The binder, an antibody Fv, covers a helix, a neighbouring strand and adjoining loops of a bacterial DUF4325 domain-containing protein. All structures and binding effects here are inferred by computation, not observed.

Target: MTFFALKEFGSVLTGREYGKTIYGTLAEKLVHPAGLDFEGVESMGSSFGDEIVIPIARDQGNKIVVRNANQVITSCLMDIAEENQISIEIELRH

Starting design: VH: QVQLVESGGGVVQPGGSLRLSCAASGFEFNDDTLHWVRQVPGKGLEWVAIIYSKGLFFYYADSVQGRFTISRDNSKKTLFLRMNSLRAEDTAVYYCAKTDEDLNPFAYWGQGTLVTVSS VL: DIQMTQSPSTLSASVGDRVTITCRASQGNIDGFAWYQQKPGKAPKLLIYKASTLASGVPSRFSGSGSGTEFTLTITSLQPEDFATYYCQQSDLEITFGQGTKVEIK

Predicted starting complex, target first:
């Protein structure tokens, strides 16, 4: 499984259009199954998260693994999972 | 009356596998977050894993990450723990537990089921 | 990440004594702090949650207090049924228990 570091795009990740842009960048490099690494990310907006998490999960059986999510990020991910019927596993600090 | 009943414990060799079950009754199973907690006989408590009410959000303690899988079947009101690549340090009594409310930690516990990993 | 340190590890006391157990967290978590009692061969029993709220059916001789990183469980008049092991617990992403305090008869 390949993990993509989101800290490369900032510590505060918000905005749907920014999410679409970042997903476009990641899509060229995606090898499934893919995961996300939130080390160095302090917060994430639900619109940004939707545009990253949903399309990745849809291409790998509606599931995704994430690493290093703090409490704020984890809360956001839980909402995305339940609203979109996506299974999210969090790997606590690695 | 809330009731949690664990089963599936036993003796296995290192590297072996087991599946634990927790049968639940007396509450709205589909509304509750569920946990596994373990205790080496004569020692302290260690949290193992959590799964949220829809079974879509779950995570593990570092000590079991990658070896254990938590799941639930809400139609059967049953919580599961599949344990693979078992090690001697996994020898413990395994409890299923639930919270009473969001801020209540483990208000309800099962009786536990013993897992012994011995060569 | 969050470490829970209980003191003492073992405590010898007599019926009627006032007993205090301390738990220190490496980081603060006021809303998720709890205390449990466990007797041999039984599952833990919730005593205190939200640091100071008494769980249903727990005798009033038990009380919890604390803030920040330091929390206490107090038994104001120890009874024979109170000889047990006590655990503190914090709730963050990762749930962590203290190592336990065994309260023994003197």
């Amino acid at each position: 499984m390949t993990f993509f570091a989101l800290k490369e795009f900032g510590s505060v990740l918000t905005g749907r259009e920014y999410g679409k842009t970042i997903y476009g960048t990641l899509a060229e490099k995606l090898v499934h199954p893919a995961g996300l690494d939130f080390e160095g990310v302090e917060s994430m907006g639900s619109s940004f998260g939707d545009e990253i998490v949903i399309p990745i999960a849809r291409d790998q059986g509606n599931k995704i693994v994430v690493r290093n999510a703090n409490q704020v990020i984890t809360s956001c991910l839980m909402d995305i999972a339940e609203e979109n019927q996506i299974s999210i596993e969090i790997e606590l600090r690695h | 009356q809330v009731q949690l009943v664990e089963s599936g414990g036993g003796v296995v060799q290192p590297g072996g596998s087991l599946r634990l079950s927790c049968a639940a009754s007396g509450f709205e199973f589909n509304d509750d977050t569920l946990h596994w907690v373990r205790q080496v006989p004569g020692k302290g408590l260690e949290w193992v894993a959590i799964i949220y009410s829809k079974g879509l959000f779950f995570y593990y303690a570092d000590s079991v990450q990658g070896r254990f899988t938590i799941s639930r079947d809400n139609s059967k009101k049953t919580l599961f723990l599949r344990m693979n690549s078992l090690r001697a340090e996994d020898t413990a009594v395994y409890y299923c537990a639930k919270t009473d409310e969001d801020l209540n930690p483990f208000a309800y516990w099962g009786q536990g089921t013993l897992v012994t990993v011995s060569s | 990440d969050i470490q829970m340190t209980q003191s003492p590890s073992t405590l010898s006391a007599s019926v009627g004594d006032r007993v205090t157990i301390t738990c220190r967290a490496s980081q603060g978590n006021i809303d998720g702090f709890a205390w449990y009692q466990q007797k041999p061969g039984k599952a833990p029993k919730l005593l205190i949650y939200k640091a100071s709220t008494l769980a249903s059916g727990v005798p009033s001789r038990f009380s919890g207090s604390g803030s920040g990183t330091e929390f206490t469980l107090t038994i104001t008049s120890l009874q024979p049924e109170d000889f047990a092991t006590y655990y503190c617990q914090q709730s963050d992403l990762e749930i962590t228990f203290g190592q336990g305090t065994k309260v023994e008869i003197k």

Numbering runs sequentially along each chain. Binder residues are marked VH or VL; unmarked ones are the target's. Each variant is compared with the baseline, the best design so far.

## VH 59

VH Tyr59 rests on Ile90 and Leu92. Does swapping it to Asp make a better or worse binder?

Far worse, by prediction, with no reliable pose. A short, charged side chain probably cannot replace a ring covering two hydrophobic residues.

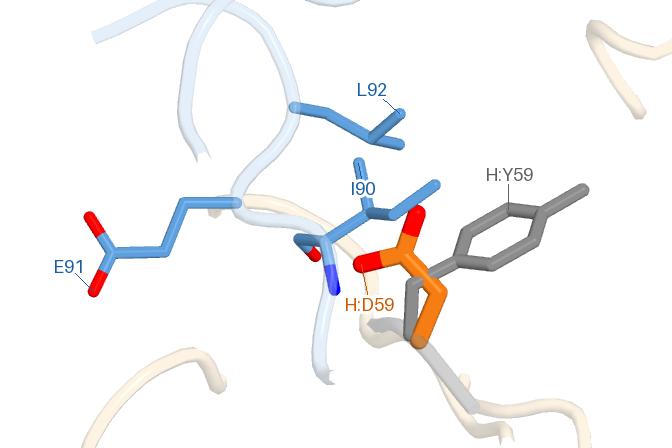
VH Tyr59 to Asp overlaid on the baseline pose, with the old side chain gray, the new orange, and target Ile90, Glu91 and Leu92 blue. The close-ups each come from a single predicted structure, whose polar contacts are dashed; the text counts only contacts that most of the models share.

## VH 56 and VL 93

VH Leu56 touches Gln85, Ile86 and Ser87 and bonds backbone to backbone with Ile88; VL Leu93 meets Asn70, Gln71, Thr74 and Leu92. Would VH Leu56 to Gln with VL Leu93 to Ser be a stronger or weaker candidate?

Much weaker, the modelling suggests, and its placement is uncertain. Both swaps give up nonpolar surface, but their effects cannot be separated.

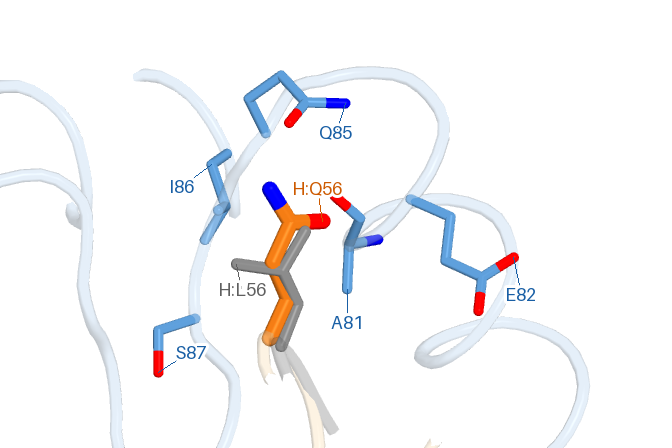
VH Leu56 to Gln overlaid near Gln85, Ile86 and Ser87.

## VH 57

VH Phe57 lies between the helix (Thr74, Leu77, Met78) and the strand (Ile88, Ile90). Should VH Phe57 to Leu be avoided?

No, predicted binding rises sharply, and this becomes the baseline. Leucine keeps all those contacts except Ile88, while VH Leu56 loses Ser87 and VH Gln65 loses Glu91. A smaller hydrophobic side chain may fit this groove more comfortably.

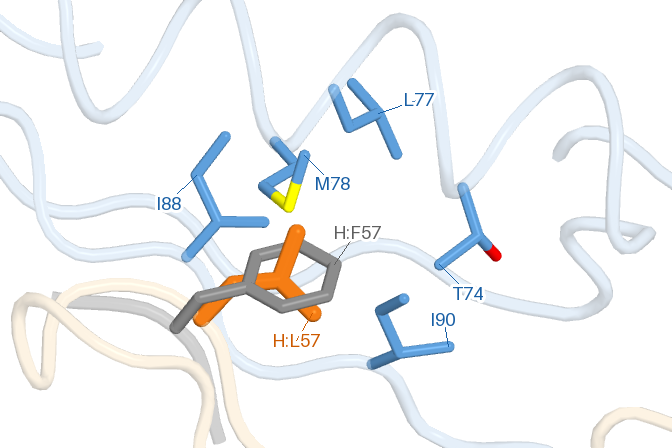
VH Phe57 to Leu among Thr74, Leu77, Met78, Ile88 and Ile90.

## VH 58 and 59

VH Phe58 lies against Ile88 and Glu89, with backbone hydrogen bonds to Ile88 and Ile90; VH Tyr59 covers Ile90 and Leu92. Would VH Phe58 to Asn with VH Tyr59 to Lys bind better or worse?

Far worse, as computed, without a convincing pose. Removing both rings likely strips the packing around the backbone bonds.

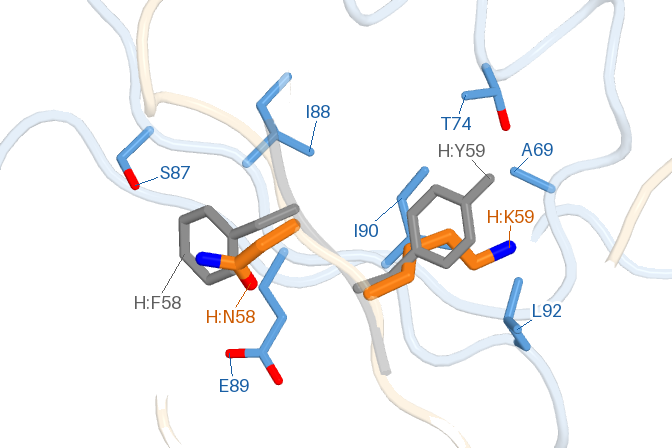
VH Phe58 to Asn and VH Tyr59 to Lys overlaid near Ile88, Glu89, Ile90 and Leu92.

## VH 56 and 59

VH Leu56 now touches Ala81, Gln85 and Ile86, and VH Tyr59 still covers Ile90 and Leu92. Does VH Leu56 to Phe with VH Tyr59 to Leu retain, exceed or fall short of baseline binding?

It is predicted to fall far short. Both positions keep their partners, VH Phe56 adds Glu82, and VH Leu57 trades Leu77 for Ile88. These contacts do not explain the loss.

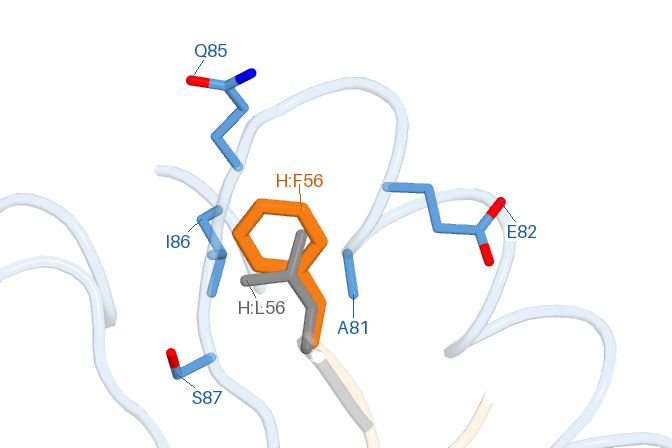
VH Leu56 to Phe beside Ala81, Glu82, Gln85 and Ile86.

## VH 58 and VL 93

VH Phe58 runs along Ile88 and Glu89, and VL Leu93 meets Asn70, Gln71, Thr74 and Leu92. Do VH Phe58 to Trp and VL Leu93 to Gln make a better or worse binder?

A better one, by prediction, and both are carried forward. Tryptophan keeps the backbone bonds, reaches Ser87 and hydrogen-bonds to Glu89. Glutamine bonds to Thr74 and the Gln71 backbone, and VH Leu57 regains Ile88. Either swap's added hydrogen bonding could account for the gain.

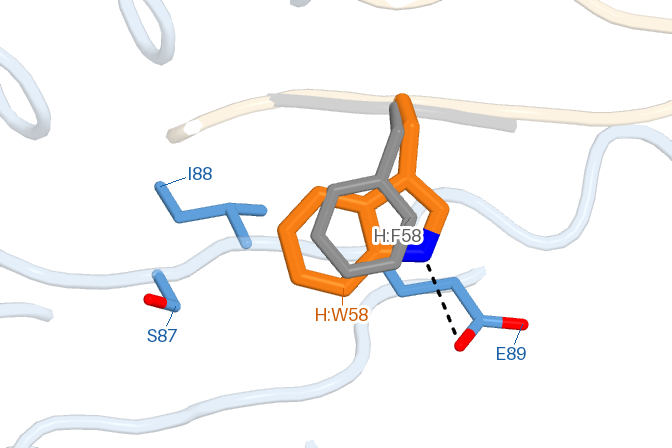
VH Phe58 to Trp along Ser87, Ile88 and Glu89.

## VH 52

VH Tyr52 leans on Met78. Would VH Tyr52 to Leu be a stronger or weaker candidate?

Much weaker, the computation indicates, with no dependable pose. Hydrophobicity alone seems insufficient; methionine sulfur often packs well against aromatic rings.

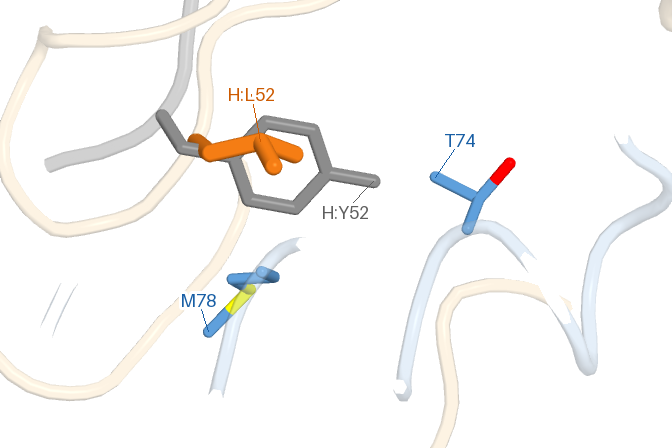
VH Tyr52 to Leu near Thr74 and Met78.

## VH 56 and 59 again

VH Leu56 now contacts Ala81, Glu82 and Gln85, while VH Tyr59 covers Ile90 and Leu92. Should VH Leu56 to Thr with VH Tyr59 to Trp be avoided?

Yes, predicted binding drops steeply and the pose becomes unclear. Threonine's shorter reach or tryptophan's bulk could be responsible.

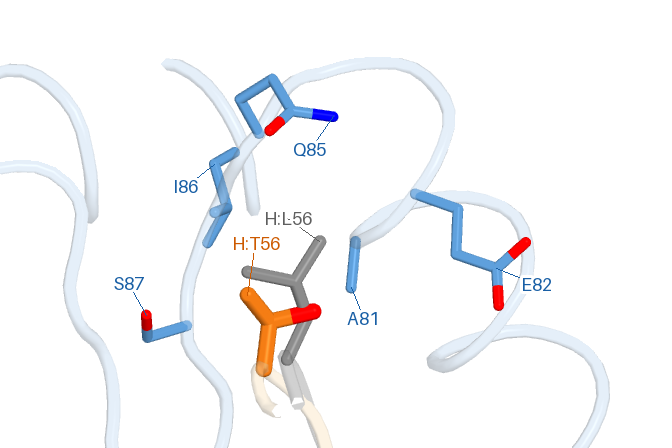
VH Leu56 to Thr overlaid near Ala81, Glu82 and Gln85.

## VH 56 and VL 93 again

VH Leu56 sits against Ala81, Glu82 and Gln85; VL Gln93 bonds to Gln71 and Thr74. Would VH Leu56 to Trp with VL Gln93 to Tyr bind better or worse?

Far worse, as modelled, with no settled placement. The rings may crowd their sites, and tyrosine probably cannot reproduce the amide's hydrogen bonds.

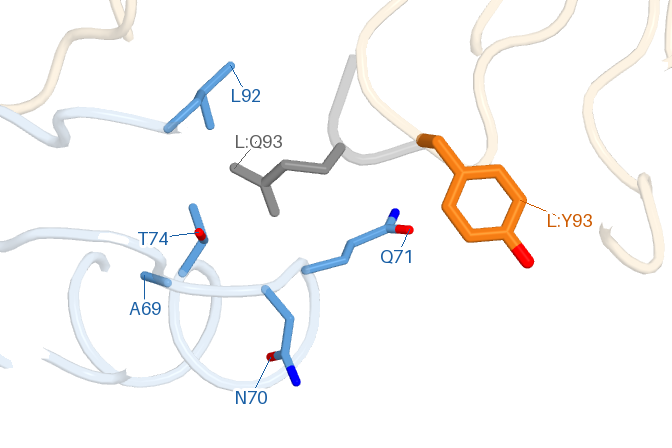
VL Gln93 to Tyr overlaid near Asn70, Gln71, Thr74 and Leu92.

## VH 53 and VL 93

VH Ser53 grazes Glu82, and VL Gln93 bonds to Gln71 and Thr74. Does VH Ser53 to Gly with VL Gln93 to Arg retain, exceed or fall short of baseline binding?

It is expected to fall short. Glycine makes no lasting contact, and arginine still touches Asn70 and Leu92 but loses both hydrogen bonds. VL Asp1 also loses its salt bridge to the target's Arg93. These polar losses plausibly matter, though neither swap is isolated.

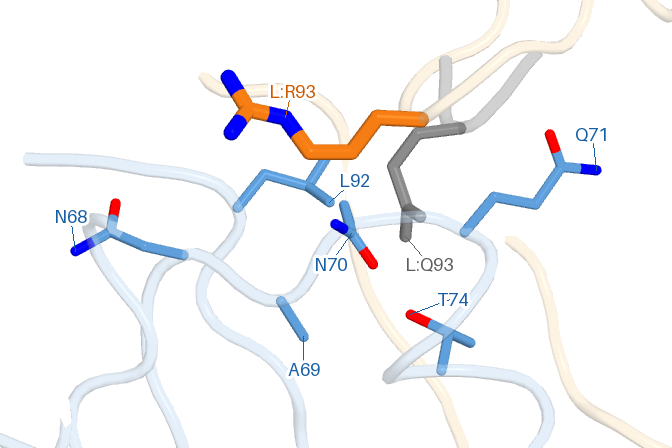
VL Gln93 to Arg near Asn70, Gln71, Thr74 and Leu92.

## VH 56 and VL 92

VH Leu56 contacts Ala81, Glu82 and Gln85, and VL Asp92 only brushes Gln71. Do VH Leu56 to Asp and VL Asp92 to Glu make a better or worse binder?

A far worse one, by prediction, lacking a trustworthy pose. Negative charge beside Glu82 is the likelier cause, as the VL swap is conservative.

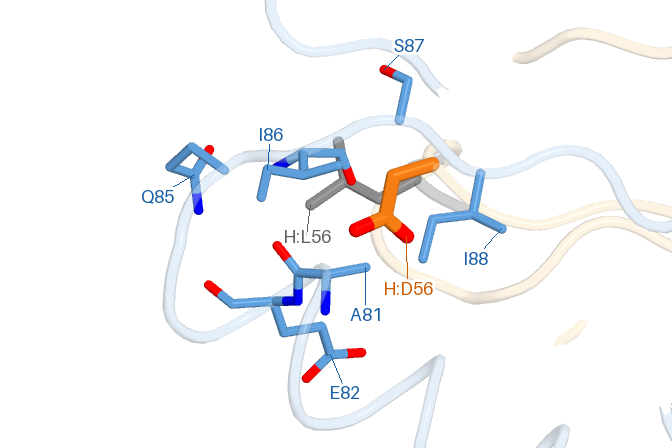
VH Leu56 to Asp overlaid near Ala81, Glu82 and Gln85.

## VH 56

VH Leu56 combines its side-chain packing with a backbone bond to Ile88. Would VH Leu56 to Gly be a stronger or weaker candidate?

Much weaker, the modelling suggests, with no clear pose. Glycine could still form that bond, so leucine's packing or its restraint on the loop probably matters.

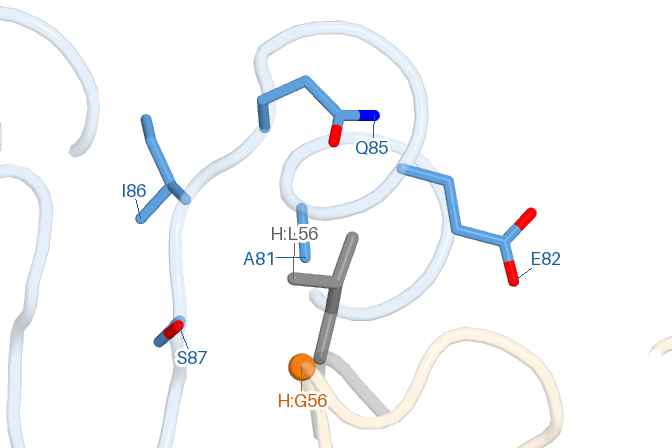
VH Leu56 to Gly overlaid near Ala81, Glu82 and Gln85.

## VH 52 and 59

VH Tyr52 touches Met78, and VH Tyr59 covers Ile90 and Leu92. Should VH Tyr52 to Arg with VH Tyr59 to Glu be avoided?

Yes, computed binding falls sharply and no reliable pose emerges. Both swaps put charge against nonpolar side chains, likely a poor match.

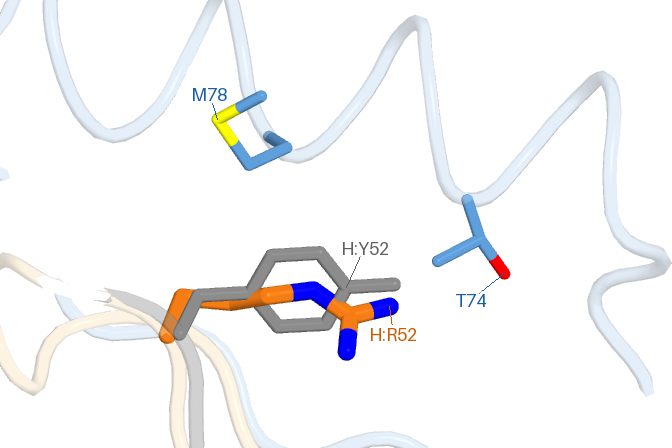
VH Tyr52 to Arg overlaid near Thr74 and Met78.

## VH 107 and VL 30

Neither VH Ala107, in CDR-H3, nor VL Ile30, in CDR-L1, steadily touches the target. Would swapping both to Asp give better or worse binding?

Better, as predicted, and both join the baseline. Neither aspartate makes steady contact either, so the interface offers no explanation, and neither can be credited alone.

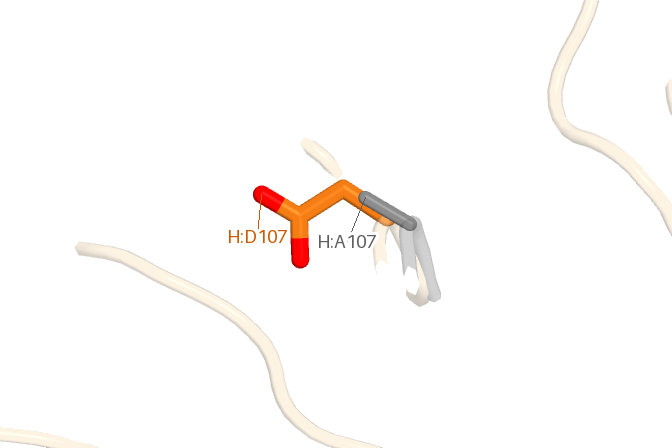
VH Ala107 to Asp, with no target residue close enough to draw.

## VH 56 and 59 revisited

VH Leu56 meets Ala81, Glu82 and Gln85; VH Tyr59 meets Ile90 and Leu92. Does VH Leu56 to Glu with VH Tyr59 to Leu retain, exceed or fall short of baseline binding?

It is computed to fall far short, with an uncertain pose. Repulsion from Glu82 and the missing ring may both contribute.

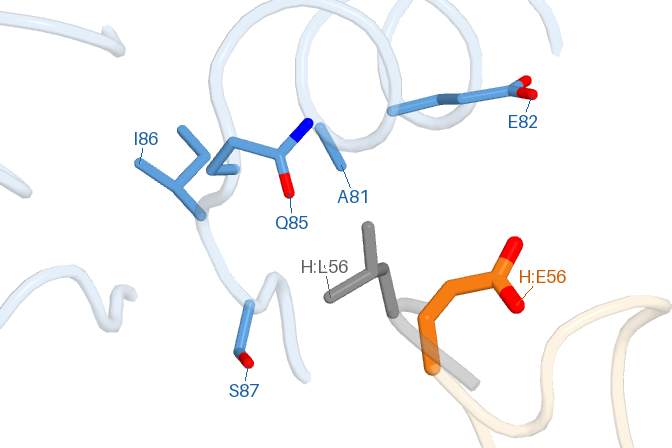
VH Leu56 to Glu near Ala81, Glu82 and Gln85.

## VH 57 again

VH Leu57 nestles among Leu77, Met78, Ile88 and Ile90. Does VH Leu57 to Pro make a better or worse binder?

Far worse, by prediction, without a credible pose. Proline likely underfills the groove and distorts the backbone between two residues that bond to the target strand.

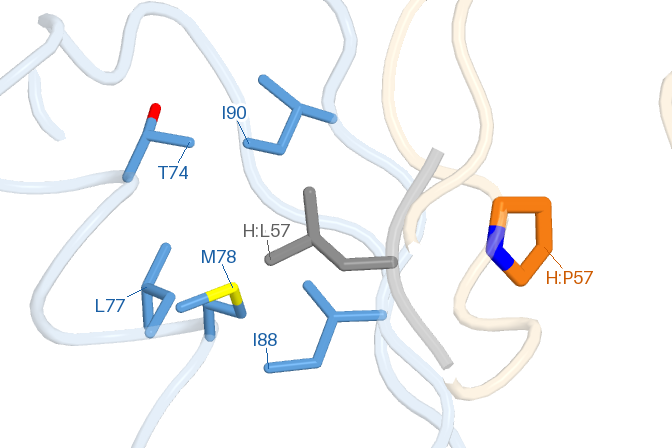
VH Leu57 to Pro overlaid near Leu77, Met78, Ile88 and Ile90.

## VL 29

VL Asn29 has no persistent target contact. Would VL Asn29 to Ser be a stronger or weaker candidate?

Neither; predicted binding is about the same, and the baseline stays. Serine also makes no steady contact, which fits a neutral result.

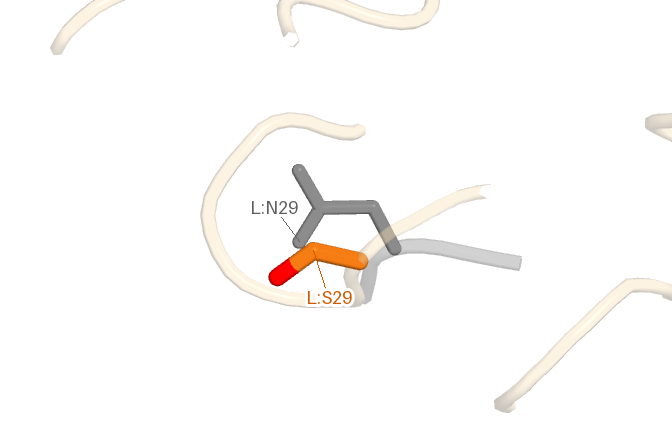
VL Asn29 to Ser, with no target residue near enough to show.

## VH 57 and 59

VH Leu57 touches Leu77, Met78, Ile88 and Ile90; VH Tyr59 covers Ile90 and Leu92. Should VH Leu57 to Val with VH Tyr59 to Trp be avoided?

Yes, predicted binding drops. Tryptophan keeps both partners and adds Thr74, but valine loses Leu77 and Ile88. Valine may be too short, though tryptophan could share the blame.

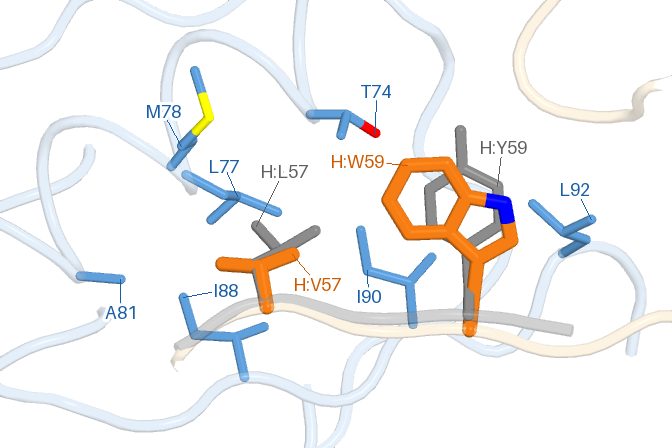
VH Leu57 to Val and VH Tyr59 to Trp among Thr74, Leu77, Met78, Ile88, Ile90 and Leu92.

## What the target wants

The best design carries VH Phe57 to Leu, VH Phe58 to Trp, VH Ala107 to Asp, VL Ile30 to Asp and VL Leu93 to Gln. It is predicted to bind far better than the start, with a confidently modelled interface.

Final design: VH: QVQLVESGGGVVQPGGSLRLSCAASGFEFNDDTLHWVRQVPGKGLEWVAIIYSKGLLWYYADSVQGRFTISRDNSKKTLFLRMNSLRAEDTAVYYCAKTDEDLNPFDYWGQGTLVTVSS VL: DIQMTQSPSTLSASVGDRVTITCRASQGNDDGFAWYQQKPGKAPKLLIYKASTLASGVPSRFSGSGSGTEFTLTITSLQPEDFATYYCQQSDQEITFGQGTKVEIK

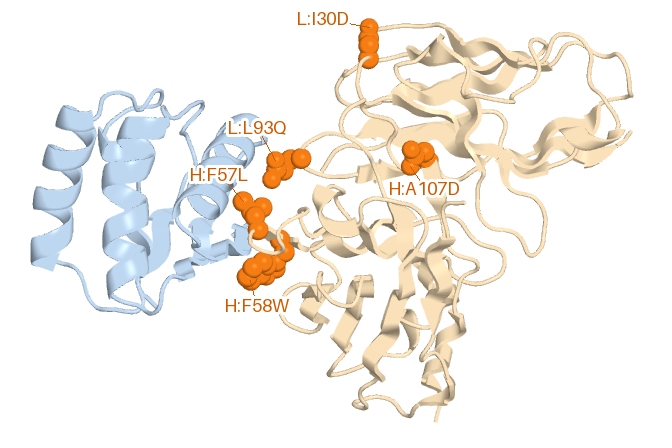
The final complex, with the target pale blue, the binder pale orange and changed side chains as orange spheres.

The predictions favor a CDR-H2 that pairs its backbone with Ile88 and Ile90 while covering the adjacent hydrophobic surface. That means tyrosine at VH 52 against Met78, leucine at VH 56 near Ala81, leucine at VH 57 in the groove, an aromatic ring at VH 58 along the strand, and tyrosine at VH 59 over Ile90 and Leu92.

At the rim, they favor polar partners: VL Gln93 bonds to Thr74 and nearby backbone, VH Trp58 and VH Gln65 bond to Glu89, and VH Asp62, VL Asp1 and VL Glu94 form salt bridges with the target's Arg93.

They disfavor charge at VH 52, 56 or 59, glycine at VH 56 and proline at VH 57. Every variant altering VH 52, 56 or 59 is predicted to bind worse, even with hydrophobic replacements, although most carry a second swap.